# Editing an antibody Fv against Rv0324

The target is the ArsR-type helix-turn-helix domain of the *Mycobacterium tuberculosis* transcriptional regulator Rv0324: RKAALLDQVARVGKALANGRRLQILDLLAQGERAVEAIATATGMNLTTASANLQALKSGGLVEARREGTRQYYRIAGEDVARLFALVQVVADEHL

The starting Fv, numbered sequentially along each chain: VH: QITLKESGPTLVKPTQTLTLTCTFSGFSLDPALMAFSWIRQPPGKALEWLALIGAGNNEDNNPSLKSRLTVTKDTSKNQVVLTMTNMDPVDTATYYCARHFPSGTFDYWGQGTLVTVSS VL: DIQMTQSPSSLSTSVGDRVTITCRASQGISIYLAWYQQKPGKAPKLLIYEASSLKSGVASRFSGSGSGTDFTFTISSLQPEDVATYFCQQTLSLPPTFGQGTKLEIK

Here is the predicted structure of the unmutated complex.
């Protein structure tokens, strides 16, 4: 049970260990966005943005919903938002 | 009945620090997941975005003002607080708080508070 | 920063007329543009997001179109209550930036 939890913690860490995915989380802290908006705002092509969003979703960091022909993403919950904010505080202490 | 209301001083002297409070109520979404911005409008001019505080207290500031601005969110009091240092007469404006709507827009705004900076 | 330019700066027309207002972005913003209505002494009201999507509760006489850098806001048949200033906002990136507005009056 502890080993399964630590494996999931590692999965979260892997999802966070990418600057492009951190840019996506920074954008989503403002609220949900369509995949196309995320791609345009971060300078990624649509395929790359979708791949990074799937990696974040697999790590439990974002959720998707469909509205018409568009897919929207949002931060998965309060704990994820707080984690992301705290990681930035720690990182900022070294700038 | 969803509301936002700005409160704070209406007259500030140059060099002083402005503190404005936005009190919000009536939203069904958890305040910790909500994002709010401060936006000002100088008399007769376009709106200017100042800063936001987002989900989990993530914040961003307008780069042109970044050293002067601090935003905090206290979900226990349903408040967002703007602090703006070293006020100058050019900072005279109506100051609004606004709730972020999806797609980078603002769907609920306070009525605004006029802040005049003069000696 | 992405600059937003609106035209015209003011417009006077008659009840029932079609109103057209334009907004131009200094660089491509795809469809990520919003339109707001602001009456004197009041906060802005969101009408349209993502260039053409009508906010819930907004009258169907309001519409928007465009992509890239050039955007159009239309009131199909002007009503007396539509007297206001209208402005656009790019919603793509921080800082969000706003047009200077178009003051709409009835002659």
């Amino acid at each position: 049970r502890k080993a399964a939890l630590l494996d999931q913690v590692a999965r979260v860490g892997k999802a966070l260990a990418n600057g492009r995915r951190l840019q996506i989380l920074d954008l989503l802290a403002q609220g949900e966005r369509a995949v196309e908006a995320i791609a345009t705002a971060t300078g990624m092509n649509l395929t790359t943005a979708s791949a990074n969003l799937q990696a974040l979703k697999s790590g439990g960091l974002v959720e998707a919903r469909r509205e018409g022909t568009r897919q929207y993403y949002r931060i998965a919950g309060e704990d994820v938002a707080r984690l992301f904010a705290l990681v930035q505080v720690v990182a900022d202490e070294h700038l | 009945q969803i509301t936002l209301k700005e409160s704070g001083p209406t007259l500030v002297k140059p060099t002083q620090t402005l503190t404005l409070t936005c009190t919000f109520s009536g939203f069904s979404l958890d305040p910790a997941l909500m994002a709010f911005s401060w936006i000002r409008q100088p008399p007769g001019k376009a709106l200017e975005w100042l800063a936001l505080i987002g989900a989990g207290n993530n914040e961003d500031n307008n780069p042109s003002l970044k050293s002067r601005l601090t935003v905090t969110k206290d979900t226990s009091k349903n408040q967002v607080v703007l602090t703006m240092t070293n006020m100058d007469p050019v900072d005279t404006a109506t100051y609004y708080c606004a709730r972020h709507f999806p797609s980078g827009t603002f769907d609920y705004w306070g009525q605004g508070t006029l802040v005049t900076v003069s000696s | 920063d992405i600059q937003m330019t609106q035209s015209p700066s003011s417009l006077s027309t008659s009840v029932g007329d079609r109103v057209t207002i334009t907004c131009r972005a200094s660089q491509g913003i795809s469809i990520y543009l919003a339109w707001y209505q602001q009456k004197p002494g009041k906060a802005p009201k969101l009408l349209i997001y993502e260039a053409s999507s009508l906010k819930s509760g907004v009258a169907s006489r309001f519409s928007g179109s465009g992509s890239g850098t050039d955007f159009t806001f239309t009131i199909s048949s002007l009503q007396p209550e539509d007297v206001a200033t209208y402005f656009c906002q790019q919603t793509l990136s921080l800082p969000p930036t706003f047009g200077q507005g178009t003051k709409l009056e009835i002659k």

The site centres on target A29 and Q30, at the end of a helix, and the following loop with E32 and R33. Around it lie target D26, helices carrying A37 and E78, and strands bearing R65, E67, R70 and Y72. All structures and effects here come from comparing computed models, not from measurement. The starting Fv is our first baseline.

## Heavy-chain L33F and S103D

Assuming the binder acquires heavy-chain L33F and S103D, the complex is predicted to be about as stable as before. The phenylalanine lies against target G77 and E78, as leucine does. Where serine only grazes the target, D103 hydrogen-bonds to the backbones of target E32 and A34, but heavy-chain H100 loses its bond to target Q30, perhaps cancelling the gain. Neither edit is kept.

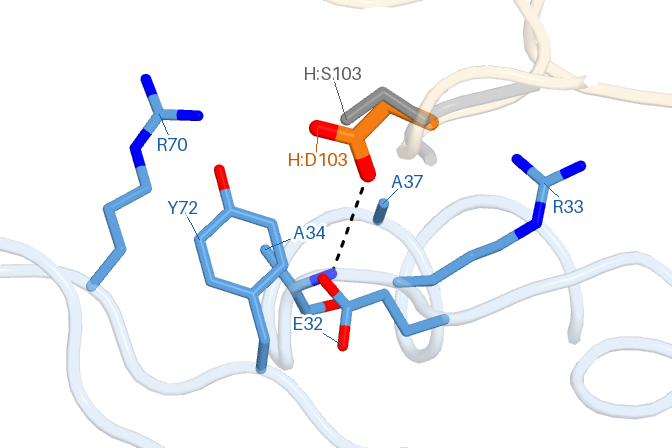
Heavy-chain S103D near target E32, R33 and A34, with the old side chain gray, the new one orange and target residues blue. Throughout, dashed lines are the polar contacts of just the one model drawn; some don't hold up in repeat predictions, and the text doesn't count them.

## Heavy-chain A55V, D60E and G104L

Here we model heavy-chain A55V, D60E and G104L, which appear to leave binding essentially unaffected. V55 keeps the backbone bond to target A29 and adds packing there and on I75 and A81, while L104 reaches target Q30 and R33. However, E60 still puts negative charge beside target D26, and heavy-chain N58 changes hydrogen-bond partners. The baseline stands.

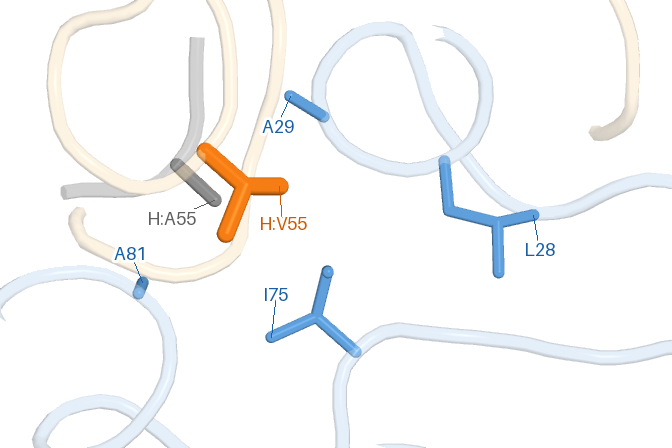
Heavy-chain A55V with target L28, A29, I75 and A81.

## Heavy-chain L52S and light-chain E50K

In the mutant with heavy-chain L52S and light-chain E50K, predicted binding is greatly diminished. In the baseline, L52 rests on target Q30 and E50 pairs with target R70. The mutant cannot be placed reliably, so lost packing and charge repulsion are only plausible causes. Both edits are dropped.

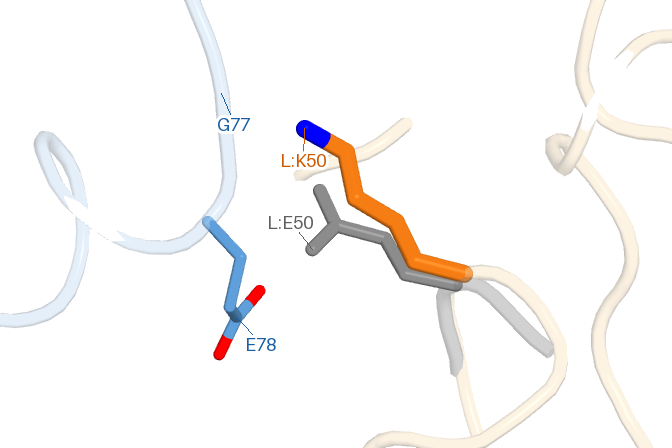
Light-chain E50K with target G77 and E78, the old binder superposed on the new pose.

## Heavy-chain A32S, A55L and N58K

Once heavy-chain A32S, A55L and N58K are introduced, the modelled interaction persists at much the same strength. S32 still touches target E78, and L55 adds packing on target A29. K58 forms a salt bridge with target D26 but gives up the asparagine's hydrogen bonds to target A81 and Q88, possibly an even trade. The baseline stays.

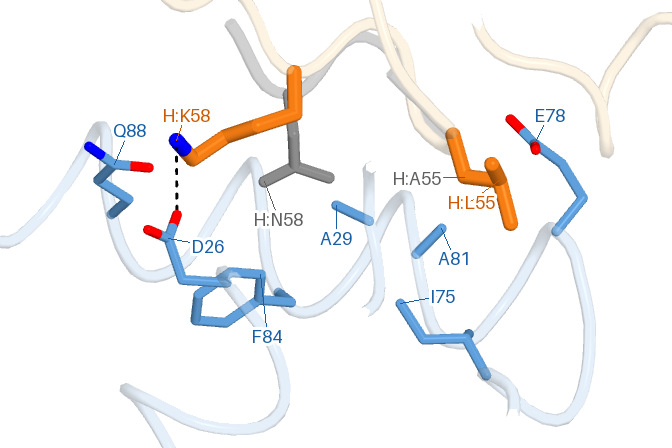
Heavy-chain N58K and A55L with target D26, A29, I75 and Q88.

## Heavy-chain G56L and light-chain T91I

If the binder acquires heavy-chain G56L and light-chain T91I, the complex is expected to be far less stable. G56 ordinarily skims target A81, R82 and A85, and the T91 backbone bonds to target R33. Leucine may crowd that helix, but without a dependable pose neither edit can be singled out. We keep neither.

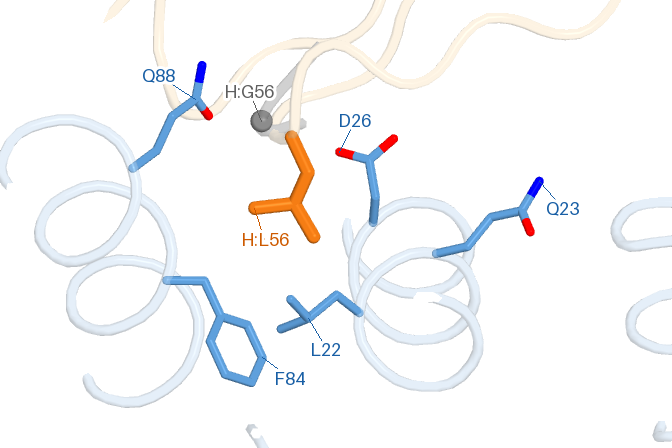
Heavy-chain G56L with target D26, F84 and Q88, the old binder superposed on the new pose.

## Heavy-chain P102R and light-chain Y32F

This model carries heavy-chain P102R and light-chain Y32F, and they appear to enhance binding. Proline merely leans on target E32, whereas arginine forms salt bridges with target E32 and E67 and lies against Y72. That plausibly outweighs its closeness to target R65. F32 loses the hydroxyl's bond to the backbone of target A37 but packs against both E36 and A37. Both edits enter the baseline.

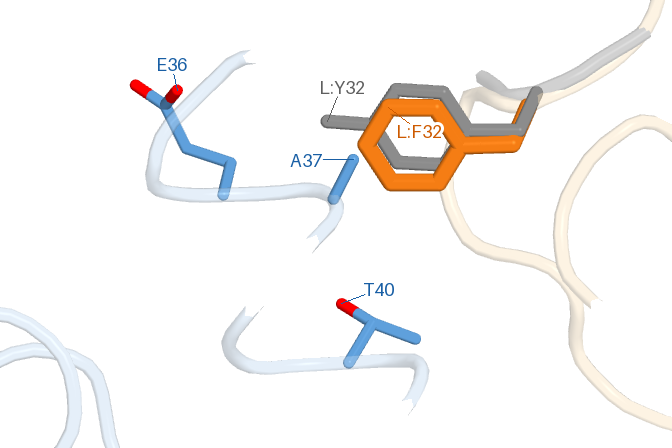
Light-chain Y32F with target E36, A37 and T40.

## Heavy-chain N58K and R102P

In the heavy-chain N58K and R102P mutant, computed binding is diminished. K58 exchanges a hydrogen bond to target Q88 for a salt bridge with D26. Proline touches target E32 and Y72 but cannot replace the arginine's salt bridges, and heavy-chain S103 loses the backbone bond to target E32 that it makes in this baseline. These losses may explain the decline, and the mutant is set aside.

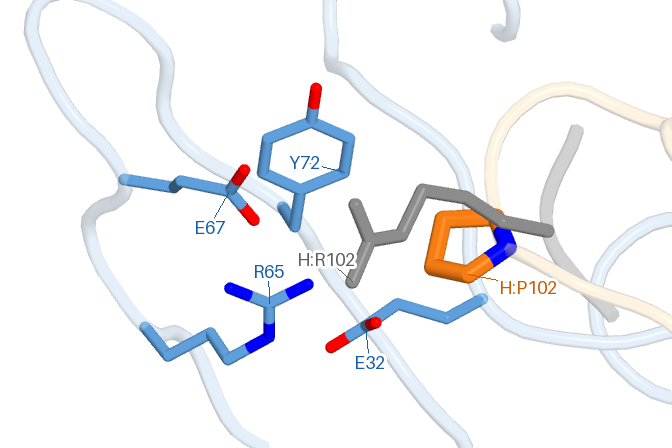
Heavy-chain R102P with target E32, R65, E67 and Y72.

## Heavy-chain A32S, L33M and A55L

Once heavy-chain A32S, L33M and A55L are in place, the predicted interaction strengthens. The serine hydroxyl bonds to target E78, methionine preserves packing on target G77 and E78, and L55 extends to the hydrophobic target I75. All three are carried forward. A32S and A55L bring no gain in the earlier mutant with N58K, but the baseline differs too, so we cannot simply credit methionine.

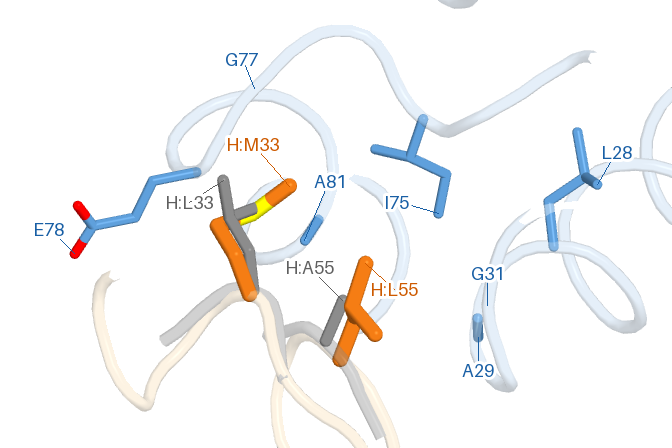
Heavy-chain A55L and L33M with target A29, I75, G77 and E78.

## Heavy-chain N58K and S103E

Assuming the binder takes on heavy-chain N58K and S103E, the complex is predicted to remain about as stable. K58 again swaps target Q88 for D26. E103 retains the backbone bond to target E32, adds one to A34, and lies along R33, A34 and Y72. The contacts do not explain why this brings no gain. The baseline is unchanged.

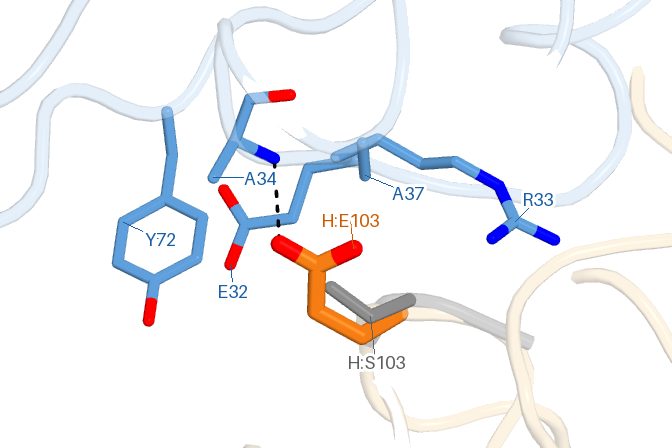
Heavy-chain S103E with target E32, R33, A34 and Y72.

## Heavy-chain D60V and G104Y

What we model here is heavy-chain D60V with G104Y, and the pair appears to enhance binding. Valine makes little contact but removes a negative charge beside target D26. Where glycine scarcely reaches target R33, tyrosine offers both packing and hydrogen bonds to Q30 and R33. Heavy-chain N58 also switches from target Q88 to D26 and Q30. Relieved repulsion and a better-filled interface may both contribute, and the pair joins the baseline.

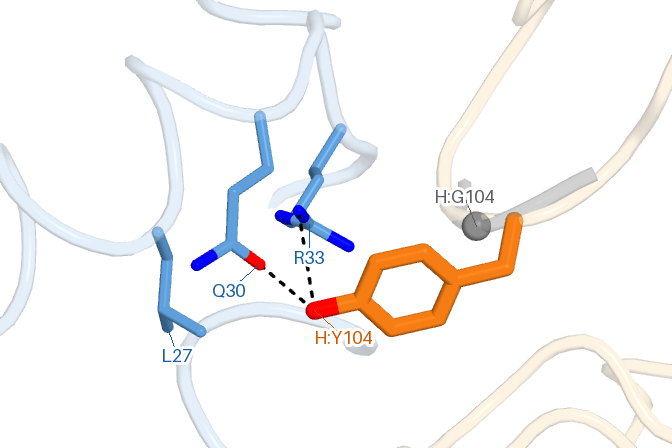
Heavy-chain G104Y with target L27, Q30 and R33.

## Heavy-chain S103G and light-chain S52D

In the mutant with heavy-chain S103G and light-chain S52D, predicted binding is roughly preserved. Glycine keeps the bond to target E32, which needs only the backbone. D52 forms a salt bridge with target R70 where serine has no stable contact, perhaps adding little because light-chain E50 already pairs with that arginine. Neither edit is adopted.

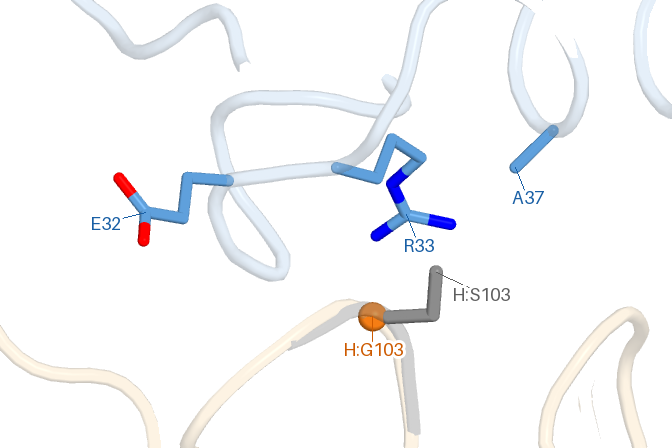
Heavy-chain S103G with target E32, R33 and A37.

## Heavy-chain N58K and R102P on the current baseline

Once heavy-chain N58K and R102P are introduced into this baseline, the computed interaction stays about as strong. K58 pairs with target D26, and proline again forfeits the salt bridges to target E32 and E67. This time heavy-chain F101 settles against target E32 and R65, which may compensate. The cost of these edits seems to depend on their surroundings. The baseline keeps N58 and R102.

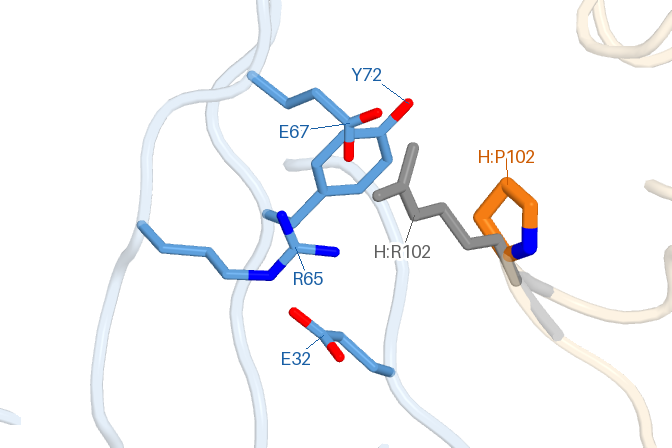
Heavy-chain R102P beside target E32, R65, E67 and Y72.

## Heavy-chain Y104E, light-chain F32K and E50Q

Should the binder acquire heavy-chain Y104E with light-chain F32K and E50Q, the complex is expected to be much less stable. The edits remove the rings lying on target Q30, R33, E36 and A37, and neutralize the partner of target R70. No trustworthy pose emerges, so we cannot tell which loss matters most. All are discarded.

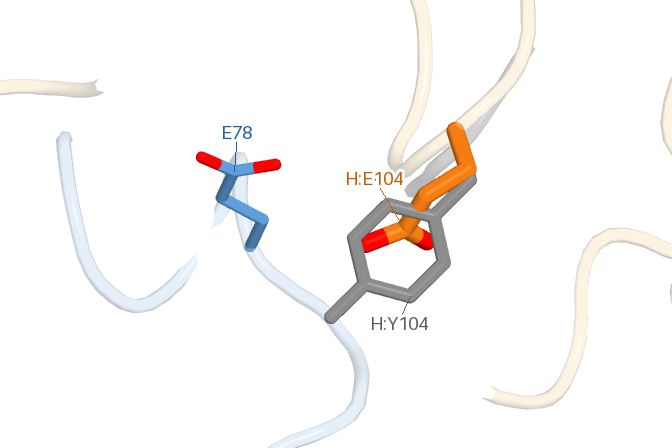
Heavy-chain Y104E with target E78, the old binder superposed on the new pose.

## Heavy-chain S32Y and G56V

Modelled together, heavy-chain S32Y and G56V appear to impair binding. Both larger side chains press against target A81 and R82, but the serine's hydrogen bond to target E78 disappears, as do those from heavy-chain N58 to target D26 and Q30. Bulk against this helix may displace the neighbouring polar contacts. The baseline stands.

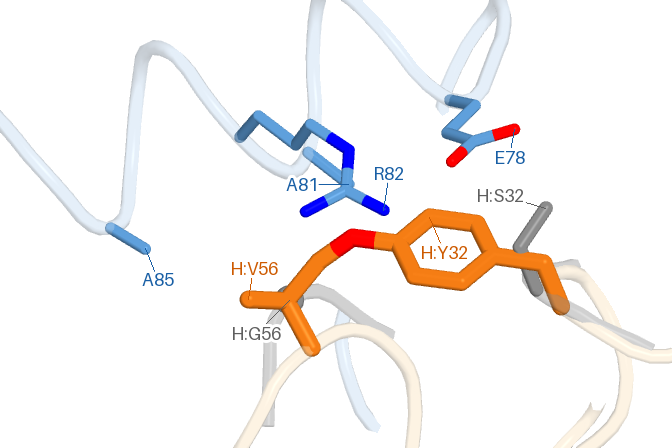
Heavy-chain S32Y and G56V with target E78, A81, R82 and A85.

## Heavy-chain S32R, L55V and Y104E

In the heavy-chain S32R, L55V and Y104E mutant, predicted binding is sharply diminished. Yet R32 forms a salt bridge with target E78, E104 forms one with target R33, and V55 still touches target A29 and I75. The likelier trouble is at target Q30, which loses its contacts with heavy-chain positions 35 and 104 and its hydrogen bond to N58. No edit is isolated, and none is kept.

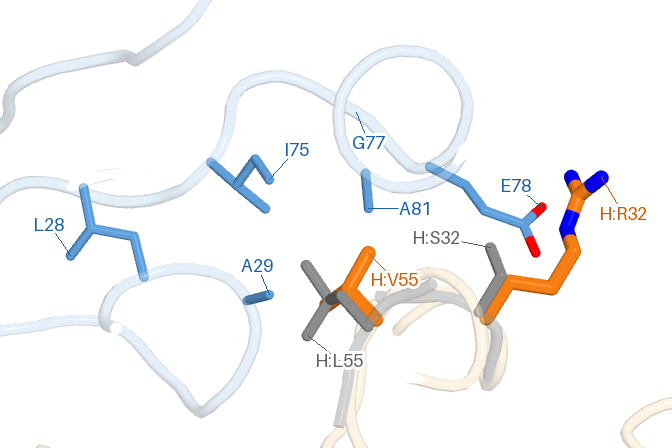
Heavy-chain L55V and S32R with target A29, I75, E78 and A81.

## Heavy-chain R102K and S103D

With heavy-chain R102K and S103D introduced, the modelled interaction holds at about the same strength. Lysine keeps the salt bridge to target E67 and packing on Y72, but lacks the arginine's bridge to E32 and hydrogen bond to Y72. D103 adds a bond to the backbone of target A34, possibly offsetting this. The baseline is retained.

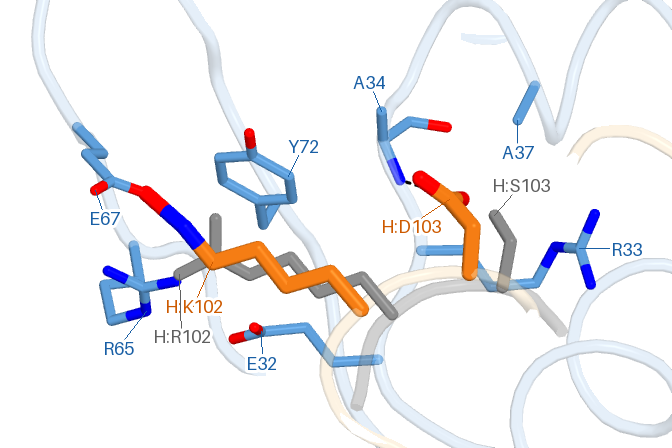
Heavy-chain R102K and S103D with target E32, A34, E67 and Y72.

## The resulting design

The best design carries heavy-chain A32S, L33M, A55L, D60V, P102R and G104Y, plus light-chain Y32F. Its interface is modelled with confidence, and its predicted binding is far better than the starting Fv's.

Its sequence: VH: QITLKESGPTLVKPTQTLTLTCTFSGFSLDPSMMAFSWIRQPPGKALEWLALIGLGNNEVNNPSLKSRLTVTKDTSKNQVVLTMTNMDPVDTATYYCARHFRSYTFDYWGQGTLVTVSS VL: DIQMTQSPSSLSTSVGDRVTITCRASQGISIFLAWYQQKPGKAPKLLIYEASSLKSGVASRFSGSGSGTDFTFTISSLQPEDVATYFCQQTLSLPPTFGQGTKLEIK

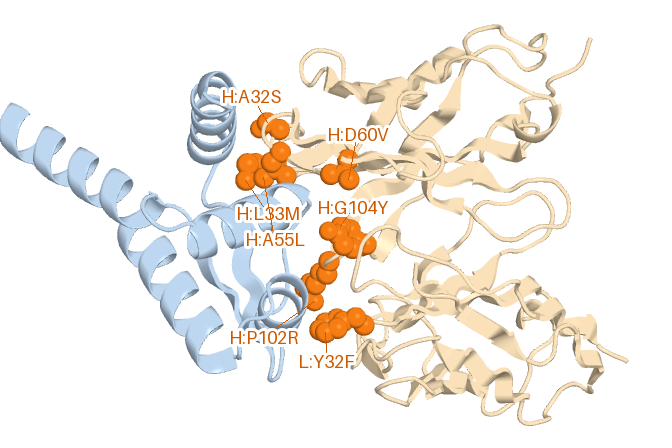
The whole final complex, with the target pale blue, the binder pale orange and side chains that differ from the start as orange spheres.

## What this target wants from a binder

The predictions favor surrounding target Q30, with packing from heavy-chain A35 and L52, hydrogen bonds from heavy-chain N58 and H100, and a tyrosine at heavy-chain 104 that also engages target R33. Alongside, they favor a hydrophobic side chain at heavy-chain 55 reaching target I75, another at 33 over target G77, and a small hydrogen-bond donor at 32 for target E78.

The favored charge pattern is a long basic residue at heavy-chain 102 facing target E32 and E67, although its value depends on context, an acid at light-chain 50 facing target R70, and a neutral residue at heavy-chain 60 near target D26. An aromatic ring at light-chain 32 covers target A37. Heavy-chain 103 bonds through its backbone and tolerates glycine, serine or an acid.

The models disfavor combinations that put bulk at heavy-chain 32 or 56, glutamate at heavy-chain 104, serine at heavy-chain 52, lysine at light-chain 32 or isoleucine at light-chain 91, or that remove the acid at light-chain 50. These edits always come with others, so each warning is an inference. An extra salt bridge is no guarantee of better predicted binding, particularly when contacts around target Q30 are lost.